Mutating a minibinder against a YbaB/EbfC family protein

The target is a YbaB/EbfC family nucleoid-associated protein from Phycisphaerales. Its site is a largely nonpolar surface formed by helices and a loop near the C-terminus. The binder has 66 residues, arranged in two helices.

Target: MLDSLKMAGTLAGLMKNKEGLKKAGERVKHRLSEIRVVGQAGAGAVRVTVDGKMHVHAVELMPALATHLTSDPAGRAMAESLIAEATNDAIGKAQVLAQKEIQKEAEALGLPAIPGLEGLLGS

Starting binder: SEEERERRREEELERMAREFAREFPRFQHAIRRLEDGDGGLSEEEVRSLVRFQRMYQSFLTFLLLN

Backbone model:
């Protein structure tokens, strides 16, 4: 009961503090834009670099794979599939890091990582 | 427009807050059972904890990035 009142009060205070939330959001967005993660597929034949805002910064293909883009339809389809796989791998990794940065900022604002679990698990 | 985007953001935050209030009692119940040391949460209670965690993460993401 007291934990739910504390959570409600913290949320209400944060939602009223629009400027503080804006600054916190800007800090998070900046840190996310600095993150770089590499996803890969085909044992490294494709490497995709994304940031924490899910922007793609680079797609790198090994020369042998790049040749398949202009070759027969099956070779092109394989290369395209590996590019998609590497991109999804990069996005998945970036999402994990982005969630961690968001959690860190929420904790700095006074919100628990998971409401009500901090007292139980924080031993 | 900027006013429309801000209104939509506030509406979404209010929607999330209502869902929060709706789910919070079940979450509190599961936490109290876990604190009692029974050792066994039901599958429904585990799913409730997972759903609440996901909802909270979505809320934080929206709050800070939108």
């Amino acid at each position: 009961m007291l934990d739910s009142l504390k959570m409600a009060g913290t949320l209400a205070g944060l939602m009223k503090n629009k400027e503080g939330l804006k600054k916190a959001g800007e800090r998070v967005k900046h840190r996310l834009s600095e993150i770089r993660v590499v996803g890969q597929a085909g044992a490294g034949a494709v490497r995709v670099t994304v940031d924490g805002k899910m922007h793609v910064h680079a797609v790198e293909l090994m020369p042998a794979l790049a040749t398949h883009l202009t070759s027969d339809p099956a070779g092109r389809a394989m290369a395209e599939s590996l590019i998609a796989e590497a991109t999804n791998d990069a996005i998945g990794k970036a999402q994990v890091l982005a969630q961690k940065e968001i959690q860190k900022e929420a904790e700095a604002l006074g919100l628990p990582a998971i409401p009500g679990l901090e007292g139980l698990l924080g031993s | 427009s900027e006013e429309e985007r801000e209104r939509r953001r506030e509406e979404e935050l209010e929607r999330m807050a209502r869902e929060f209030a709706r789910e919070f009692p079940r979450f509190q119940h599961a936490i109290r059972r876990l604190e009692d040391g029974d050792g066994g949460l039901s599958e429904e209670e585990v799913r409730s904890l997972v759903r609440f965690q996901r909802m909270y993460q979505s809320f934080l993401t929206f709050l800070l990035l939108n």

Every structure and outcome here is computed, and none has experimental confirmation. Each trial mutates the parent sequence, meaning the best binder so far, and is compared with it.

Trial 1. Does F24->W improve, impair or maintain binding? Prediction: it likely improves it. In the first helix, F24 only grazes target S4, whereas the larger indole reaches target M7, P112 and I114. Bridging these nonpolar groups apparently outweighs a lost hydrogen bond between binder Q57 and target Q103. W24 enters the parent sequence.

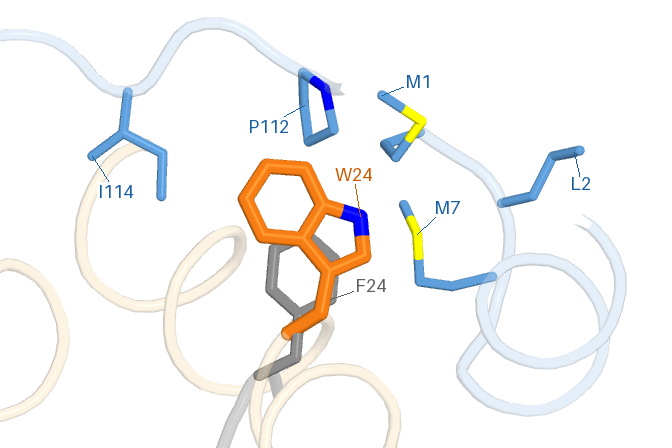
F24->W near target M7, P112 and I114, with the old binder overlaid on the new pose (old side chain gray, new orange, target blue). Dashes in these pictures mark polar contacts in a single prediction; the text counts only contacts that most of the models share.

Trial 2. If only tighter binders qualify, does L13->R + Y56->M + L60->H? Prediction: no, binding falls sharply. No reliable complex emerges, so we reason from the parent. In the second helix, Y56 lies against target P112 and I114 and hydrogen-bonds to the P112 backbone, while L60 covers target I102, Q103 and A106. Methionine lacks the hydroxyl and histidine adds polarity, so either may hurt; L13 is peripheral.

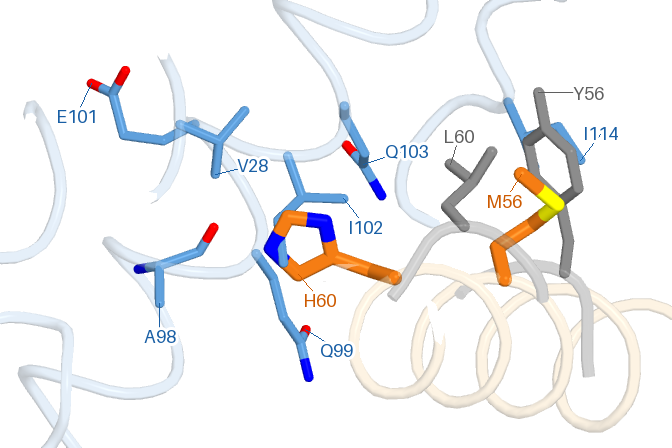
L60->H + Y56->M overlaid on the parent's pose, near target I102, Q103 and I114.

Trial 3. What does Q28->I do to affinity? Prediction: it lowers it. Neither side chain holds a lasting contact, leaving the result without a direct explanation. Nearby, binder A21 and P25 lose touch with target M7 and D3, hinting at a shifted first helix.

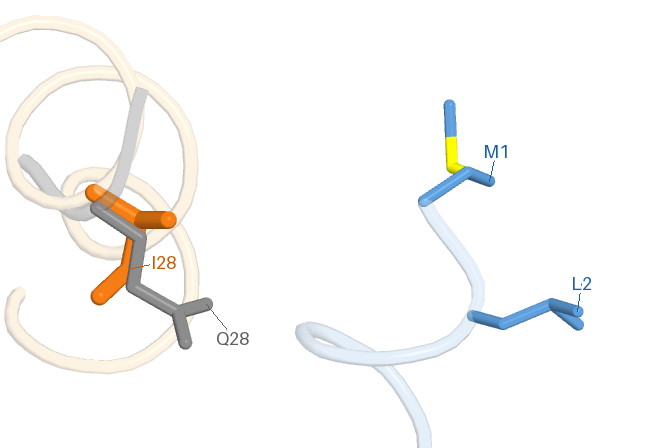
Q28->I beside target M1 and L2.

Trial 4. Does E14->P + E35->V + Q53->R sacrifice binding strength? Prediction: no, strength is preserved. R53 keeps glutamine's contact with target L117, reaches target I114 and forms a salt bridge with target E118. Positions 14 and 35 contribute little contact before or after. An added charge pair need not bring a net gain, and the parent stays.

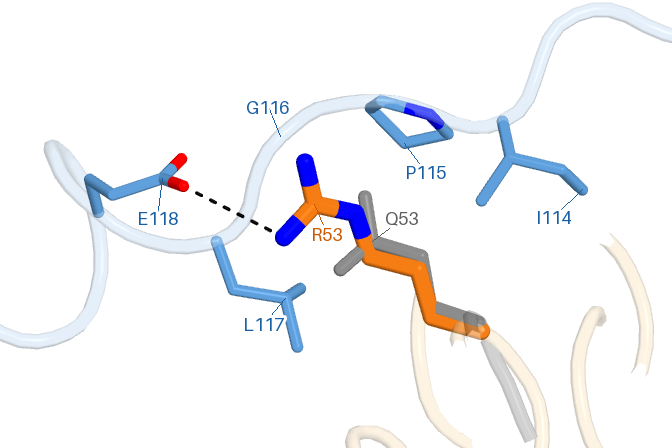
Q53->R with target I114, L117 and E118.

Trial 5. Is L64->V harmful or helpful? Prediction: very harmful, apparently. Near the end of the second helix, L64 spans target A24 and E105; with valine, the complex cannot be placed reliably. The shorter, beta-branched side chain probably underfills the space between these target helices.

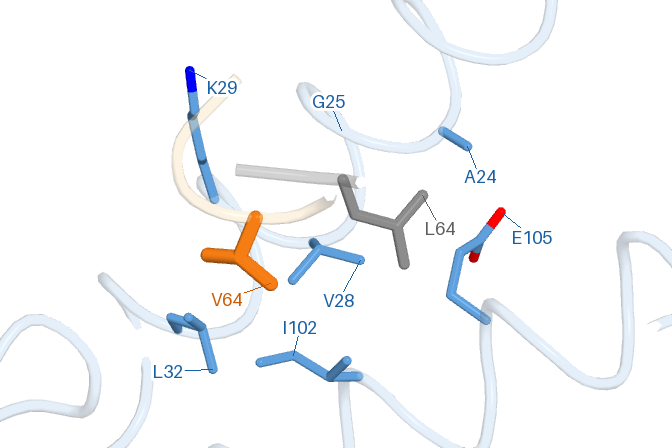
L64->V overlaid on the parent's pose, near target A24, V28 and E105.

Trial 6. With E14->A + V46->A + L64->F, should we expect better binding? Prediction: no meaningful change. F64 retains leucine's partners and adds target G25, V28, I102, A106 and L109. Meanwhile, A46 largely gives up valine's contact with target L121, and position 14 remains marginal. A gain and a loss may cancel, so the set is not adopted.

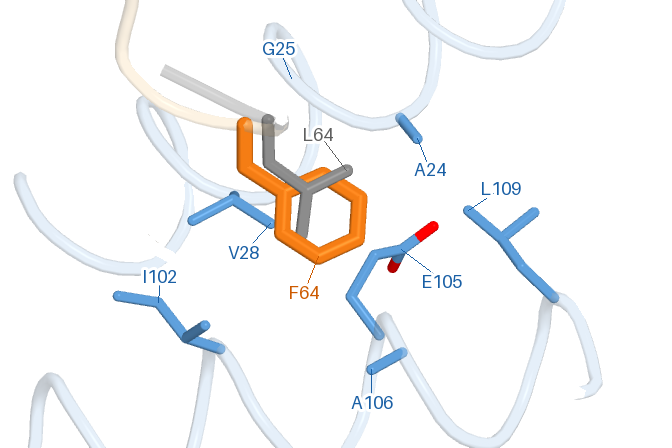
L64->F among target A24, V28, I102, A106 and L109.

Trial 7. Does R9->Y + P25->A + Q53->G strengthen, weaken or maintain binding? Prediction: it likely weakens it. P25 rests against target D3 and S4, and Q53 against target L117; their smaller replacements hardly reach the target. Glycine may also loosen the second helix. Position 9 stays off the interface.

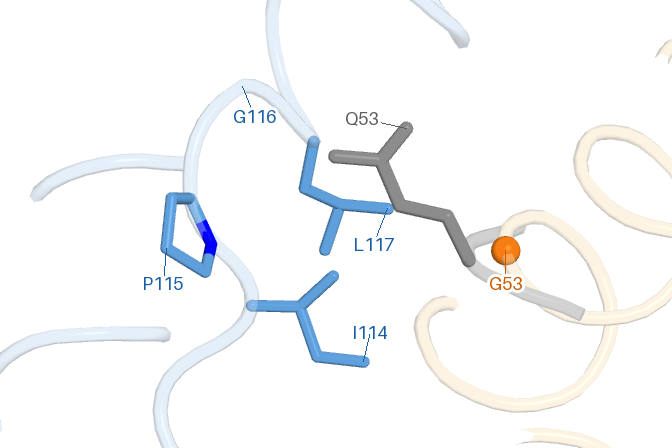
Q53->G beside target P115, G116 and L117.

Trial 8. Does L13->S + R22->I + L41->N qualify as an improvement? Prediction: no, binding is flat. Positions 13 and 22 only brush target M15 and S4, respectively, before and after, and loop position 41 stays clear. These fringe positions seem tolerant, and the parent stands.

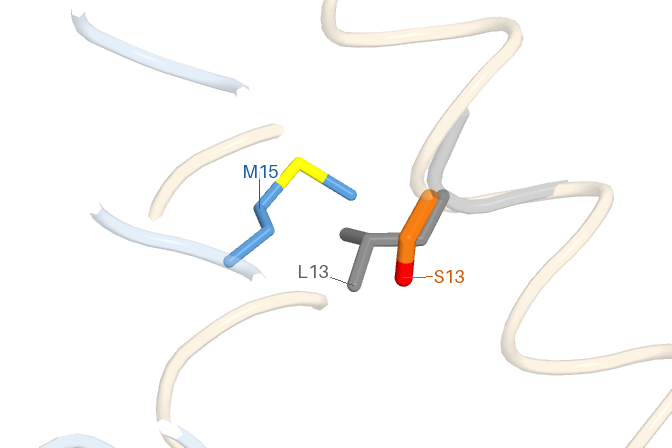
L13->S beside target M15.

Trial 9. What happens to affinity with L41->F + Y56->Q + T61->M? Prediction: it drops steeply. F41 gains target L120, and M61 presses more fully on target I102. Q56 keeps the hydrogen bond to the target's P112 backbone but loses tyrosine's packing against P112 and I114. The ring may therefore matter in its own right, although the other mutations could contribute.

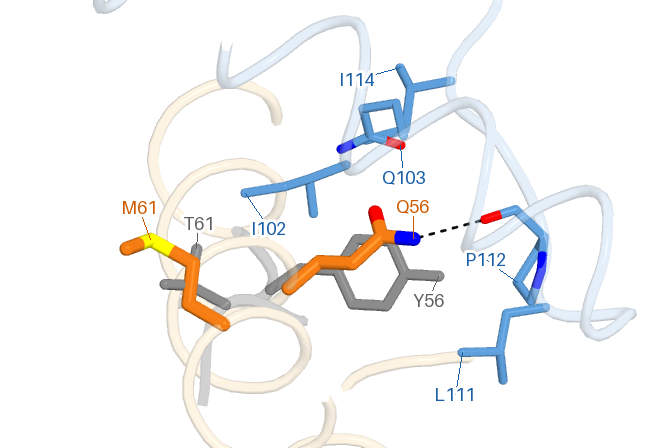
Y56->Q + T61->M with target I102, P112 and I114.

Trial 10. Does L64->A cost binding strength? Prediction: yes, a great deal. Again no dependable complex forms in the model. A methyl group presumably cannot replace leucine between target A24 and E105, which agrees with the valine result.

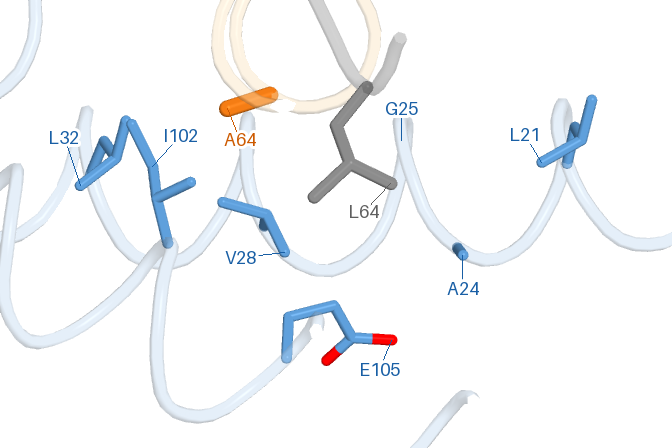
L64->A near target A24, V28 and E105.

Trial 11. Is E14->Q + L49->M + L63->V harmful or helpful? Prediction: harmful, apparently. M49 gains contact with target L117 and L120, Q14 loses a faint touch on target M15, and V63 still meets target L21. The contacts do not explain the decline, though valine's shorter reach and poorer helix propensity are candidates.

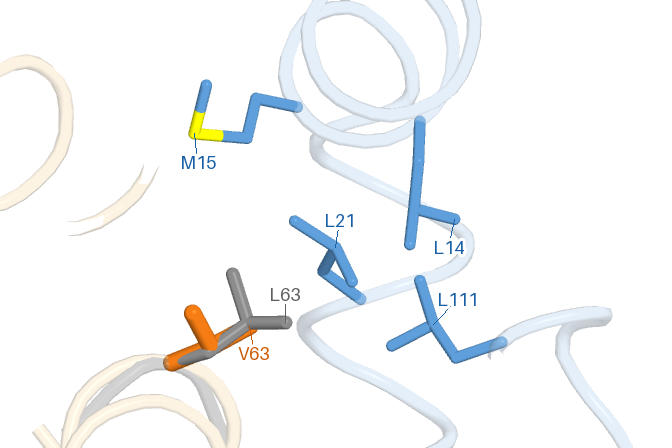
L63->V with target M15, L21 and L111.

Trial 12. Should we expect E10->L + L13->Q + Y56->M to improve the binder? Prediction: no, expect a large decline. The binding arrangement becomes uncertain. Leucine cannot make E10's salt bridge to target K18, and methionine removes the ring and hydroxyl from the target's P112 loop. Every replacement of Y56 has accompanied a large loss, though always alongside other mutations.

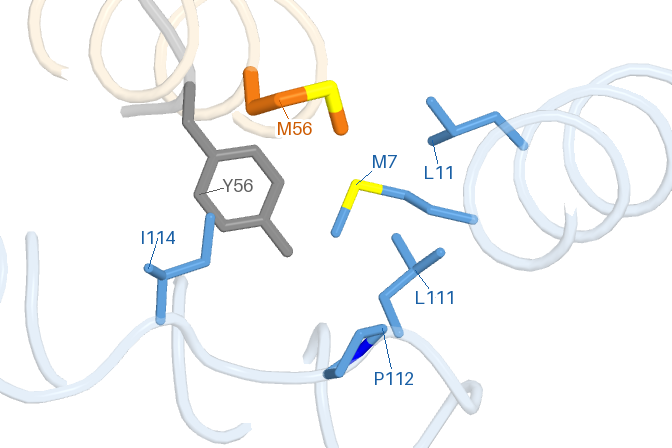
Y56->M with target L111, P112 and I114.

Trial 13. Does E10->W + A21->L + L64->F improve, impair or maintain binding? Prediction: it likely improves it. W10 trades the salt bridge for contact with target M15, K18 and L21, so that charge pair is dispensable here. Binder L21 loses alanine's backbone hydrogen bond to target S4 but extends beyond target M7 and A8 to L11. F64 again fills the pocket around target V28 and I102. Greater nonpolar burial is the plausible cause, with no single mutation isolated. All three are carried forward.

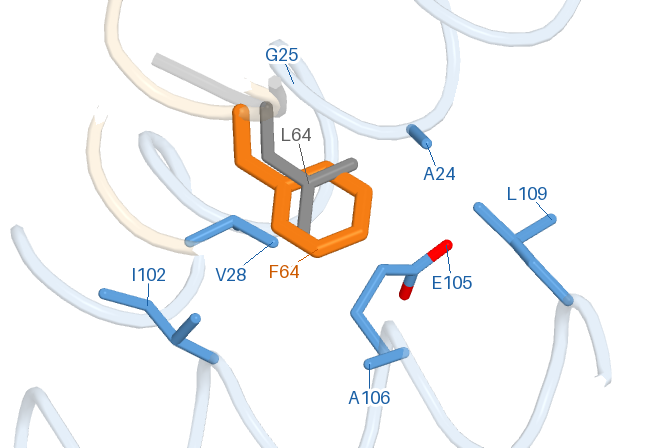
L64->F among target A24, G25, V28, I102 and L109.

Trial 14. If only gains in binding count, does R9->Y + E19->A + L63->M qualify? Prediction: yes, binding goes up. Longer, flexible M63 keeps target L21 and also reaches target L111, while binder W24 gains a hydrogen bond to the target's L2 backbone. Positions 9 and 19 remain off the interface, though their mutations could act indirectly. All three join the parent sequence.

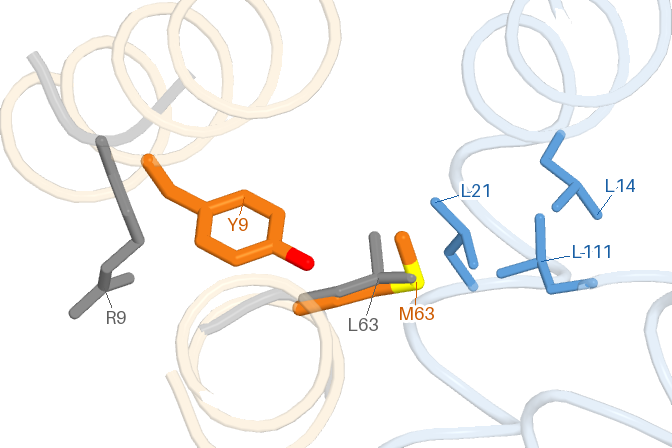
L63->M + R9->Y with target L14, L21 and L111.

Trial 15. What does F59->M do to affinity? Prediction: nothing meaningful. Methionine drops the ring's contact with target L11, while binder V46 and Q53 pick up target L120 and I114. Binder F20 and L21 also cover target L11, perhaps making the ring redundant. The parent keeps F59.

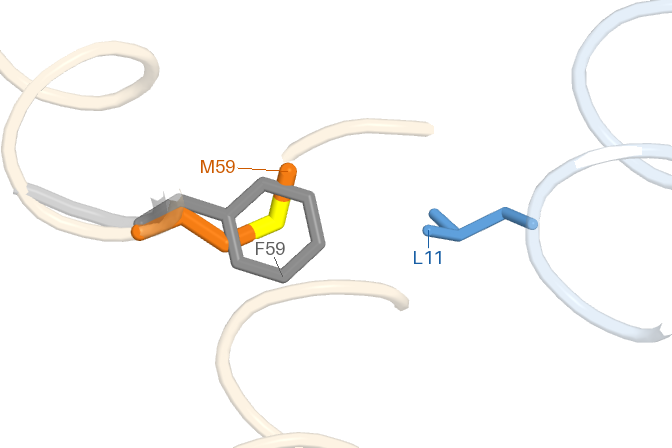
F59->M beside target L11.

Trial 16. Does L49->H + F52->M + F64->Y sacrifice binding strength? Prediction: yes, heavily. H49 hydrogen-bonds to the target's P115 backbone, and Y64 keeps phenylalanine's partners while bonding to the backbone of target E105 and A106. However, M52 loses target I114, and binder M63 loses target L111. The new bonds may not repay the lost packing and the cost of burying polar groups.

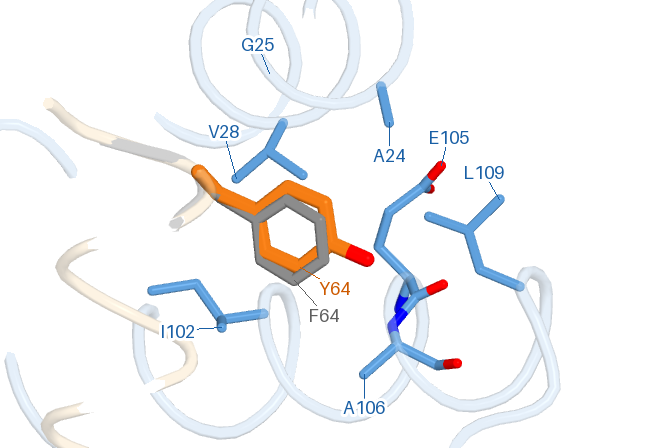
F64->Y among target V28, I102, E105 and A106.

Trial 17. Is A17->P + F52->Y + L60->D harmful or helpful? Prediction: very harmful, apparently. No trustworthy complex results. Aspartate puts a charge where leucine meets target I102 and A106, proline may distort the first helix, and tyrosine adds a hydroxyl to the ring lying against target I114. Any of these could contribute.

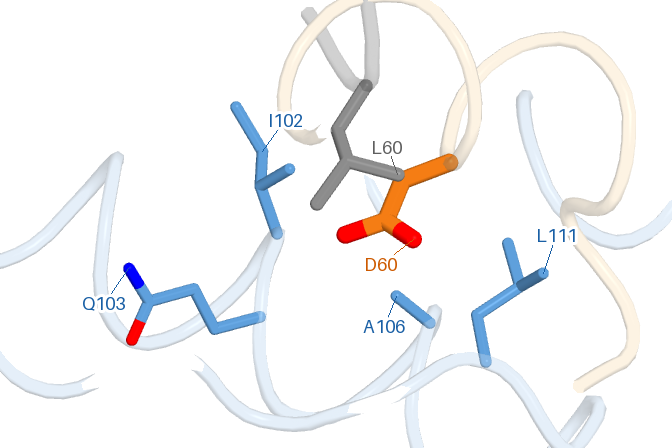
L60->D overlaid on the parent's pose, near target I102, Q103 and A106.

Trial 18. Should we expect I31->V to improve binding? Prediction: no meaningful change. I31 touches target L120, whereas valine touches target M1. One nonpolar contact seems to substitute for another, and the parent keeps isoleucine.

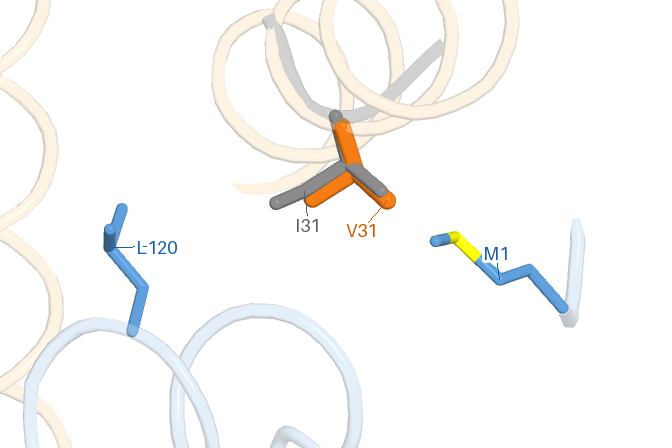
I31->V with target M1 and L120.

The best design comes from trial 14 and carries R9->Y + E10->W + E19->A + A21->L + F24->W + L63->M + L64->F. It is predicted to bind far better than the starting binder, with a confidently modelled interface.

Final binder: SEEERERRYWEELERMARAFLREWPRFQHAIRRLEDGDGGLSEEEVRSLVRFQRMYQSFLTFMFLN

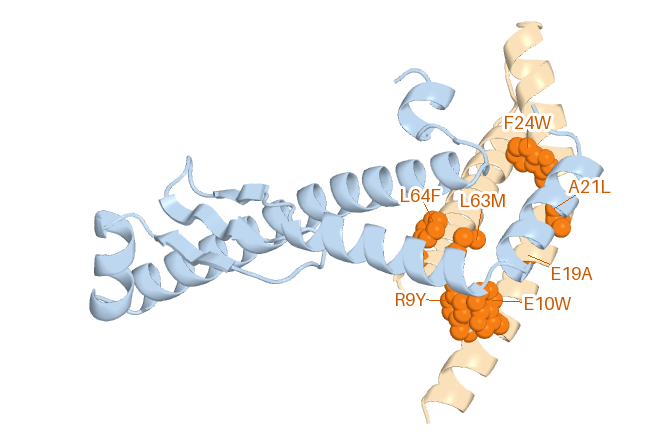
The final complex, target pale blue and binder pale orange, with side chains that differ from the start as orange spheres.

What does this target want? The predictions favor large nonpolar side chains along both binder helices. On the first, W24 bridges target M7 and P112 and is the only gain traced to a single mutation. Binder W10 covers target M15, K18 and L21, while binder F20 and L21 cover target M7 and L11.

On the second helix, the predictions favor aromatic F52 and Y56 against the target's P112 to I114 stretch, leucine at 60 against target I102 and A106, and methionine at 63 reaching target L21 and L111. Position 64 needs hydrophobic bulk, leucine or phenylalanine, between the target's helices.

The clearest things to avoid are shrinking position 64 and changing Q28 to isoleucine. Combined mutations also caution against removing the rings at 52 and 56, placing polar groups at 60 or 64, and trading nonpolar packing for extra hydrogen bonds.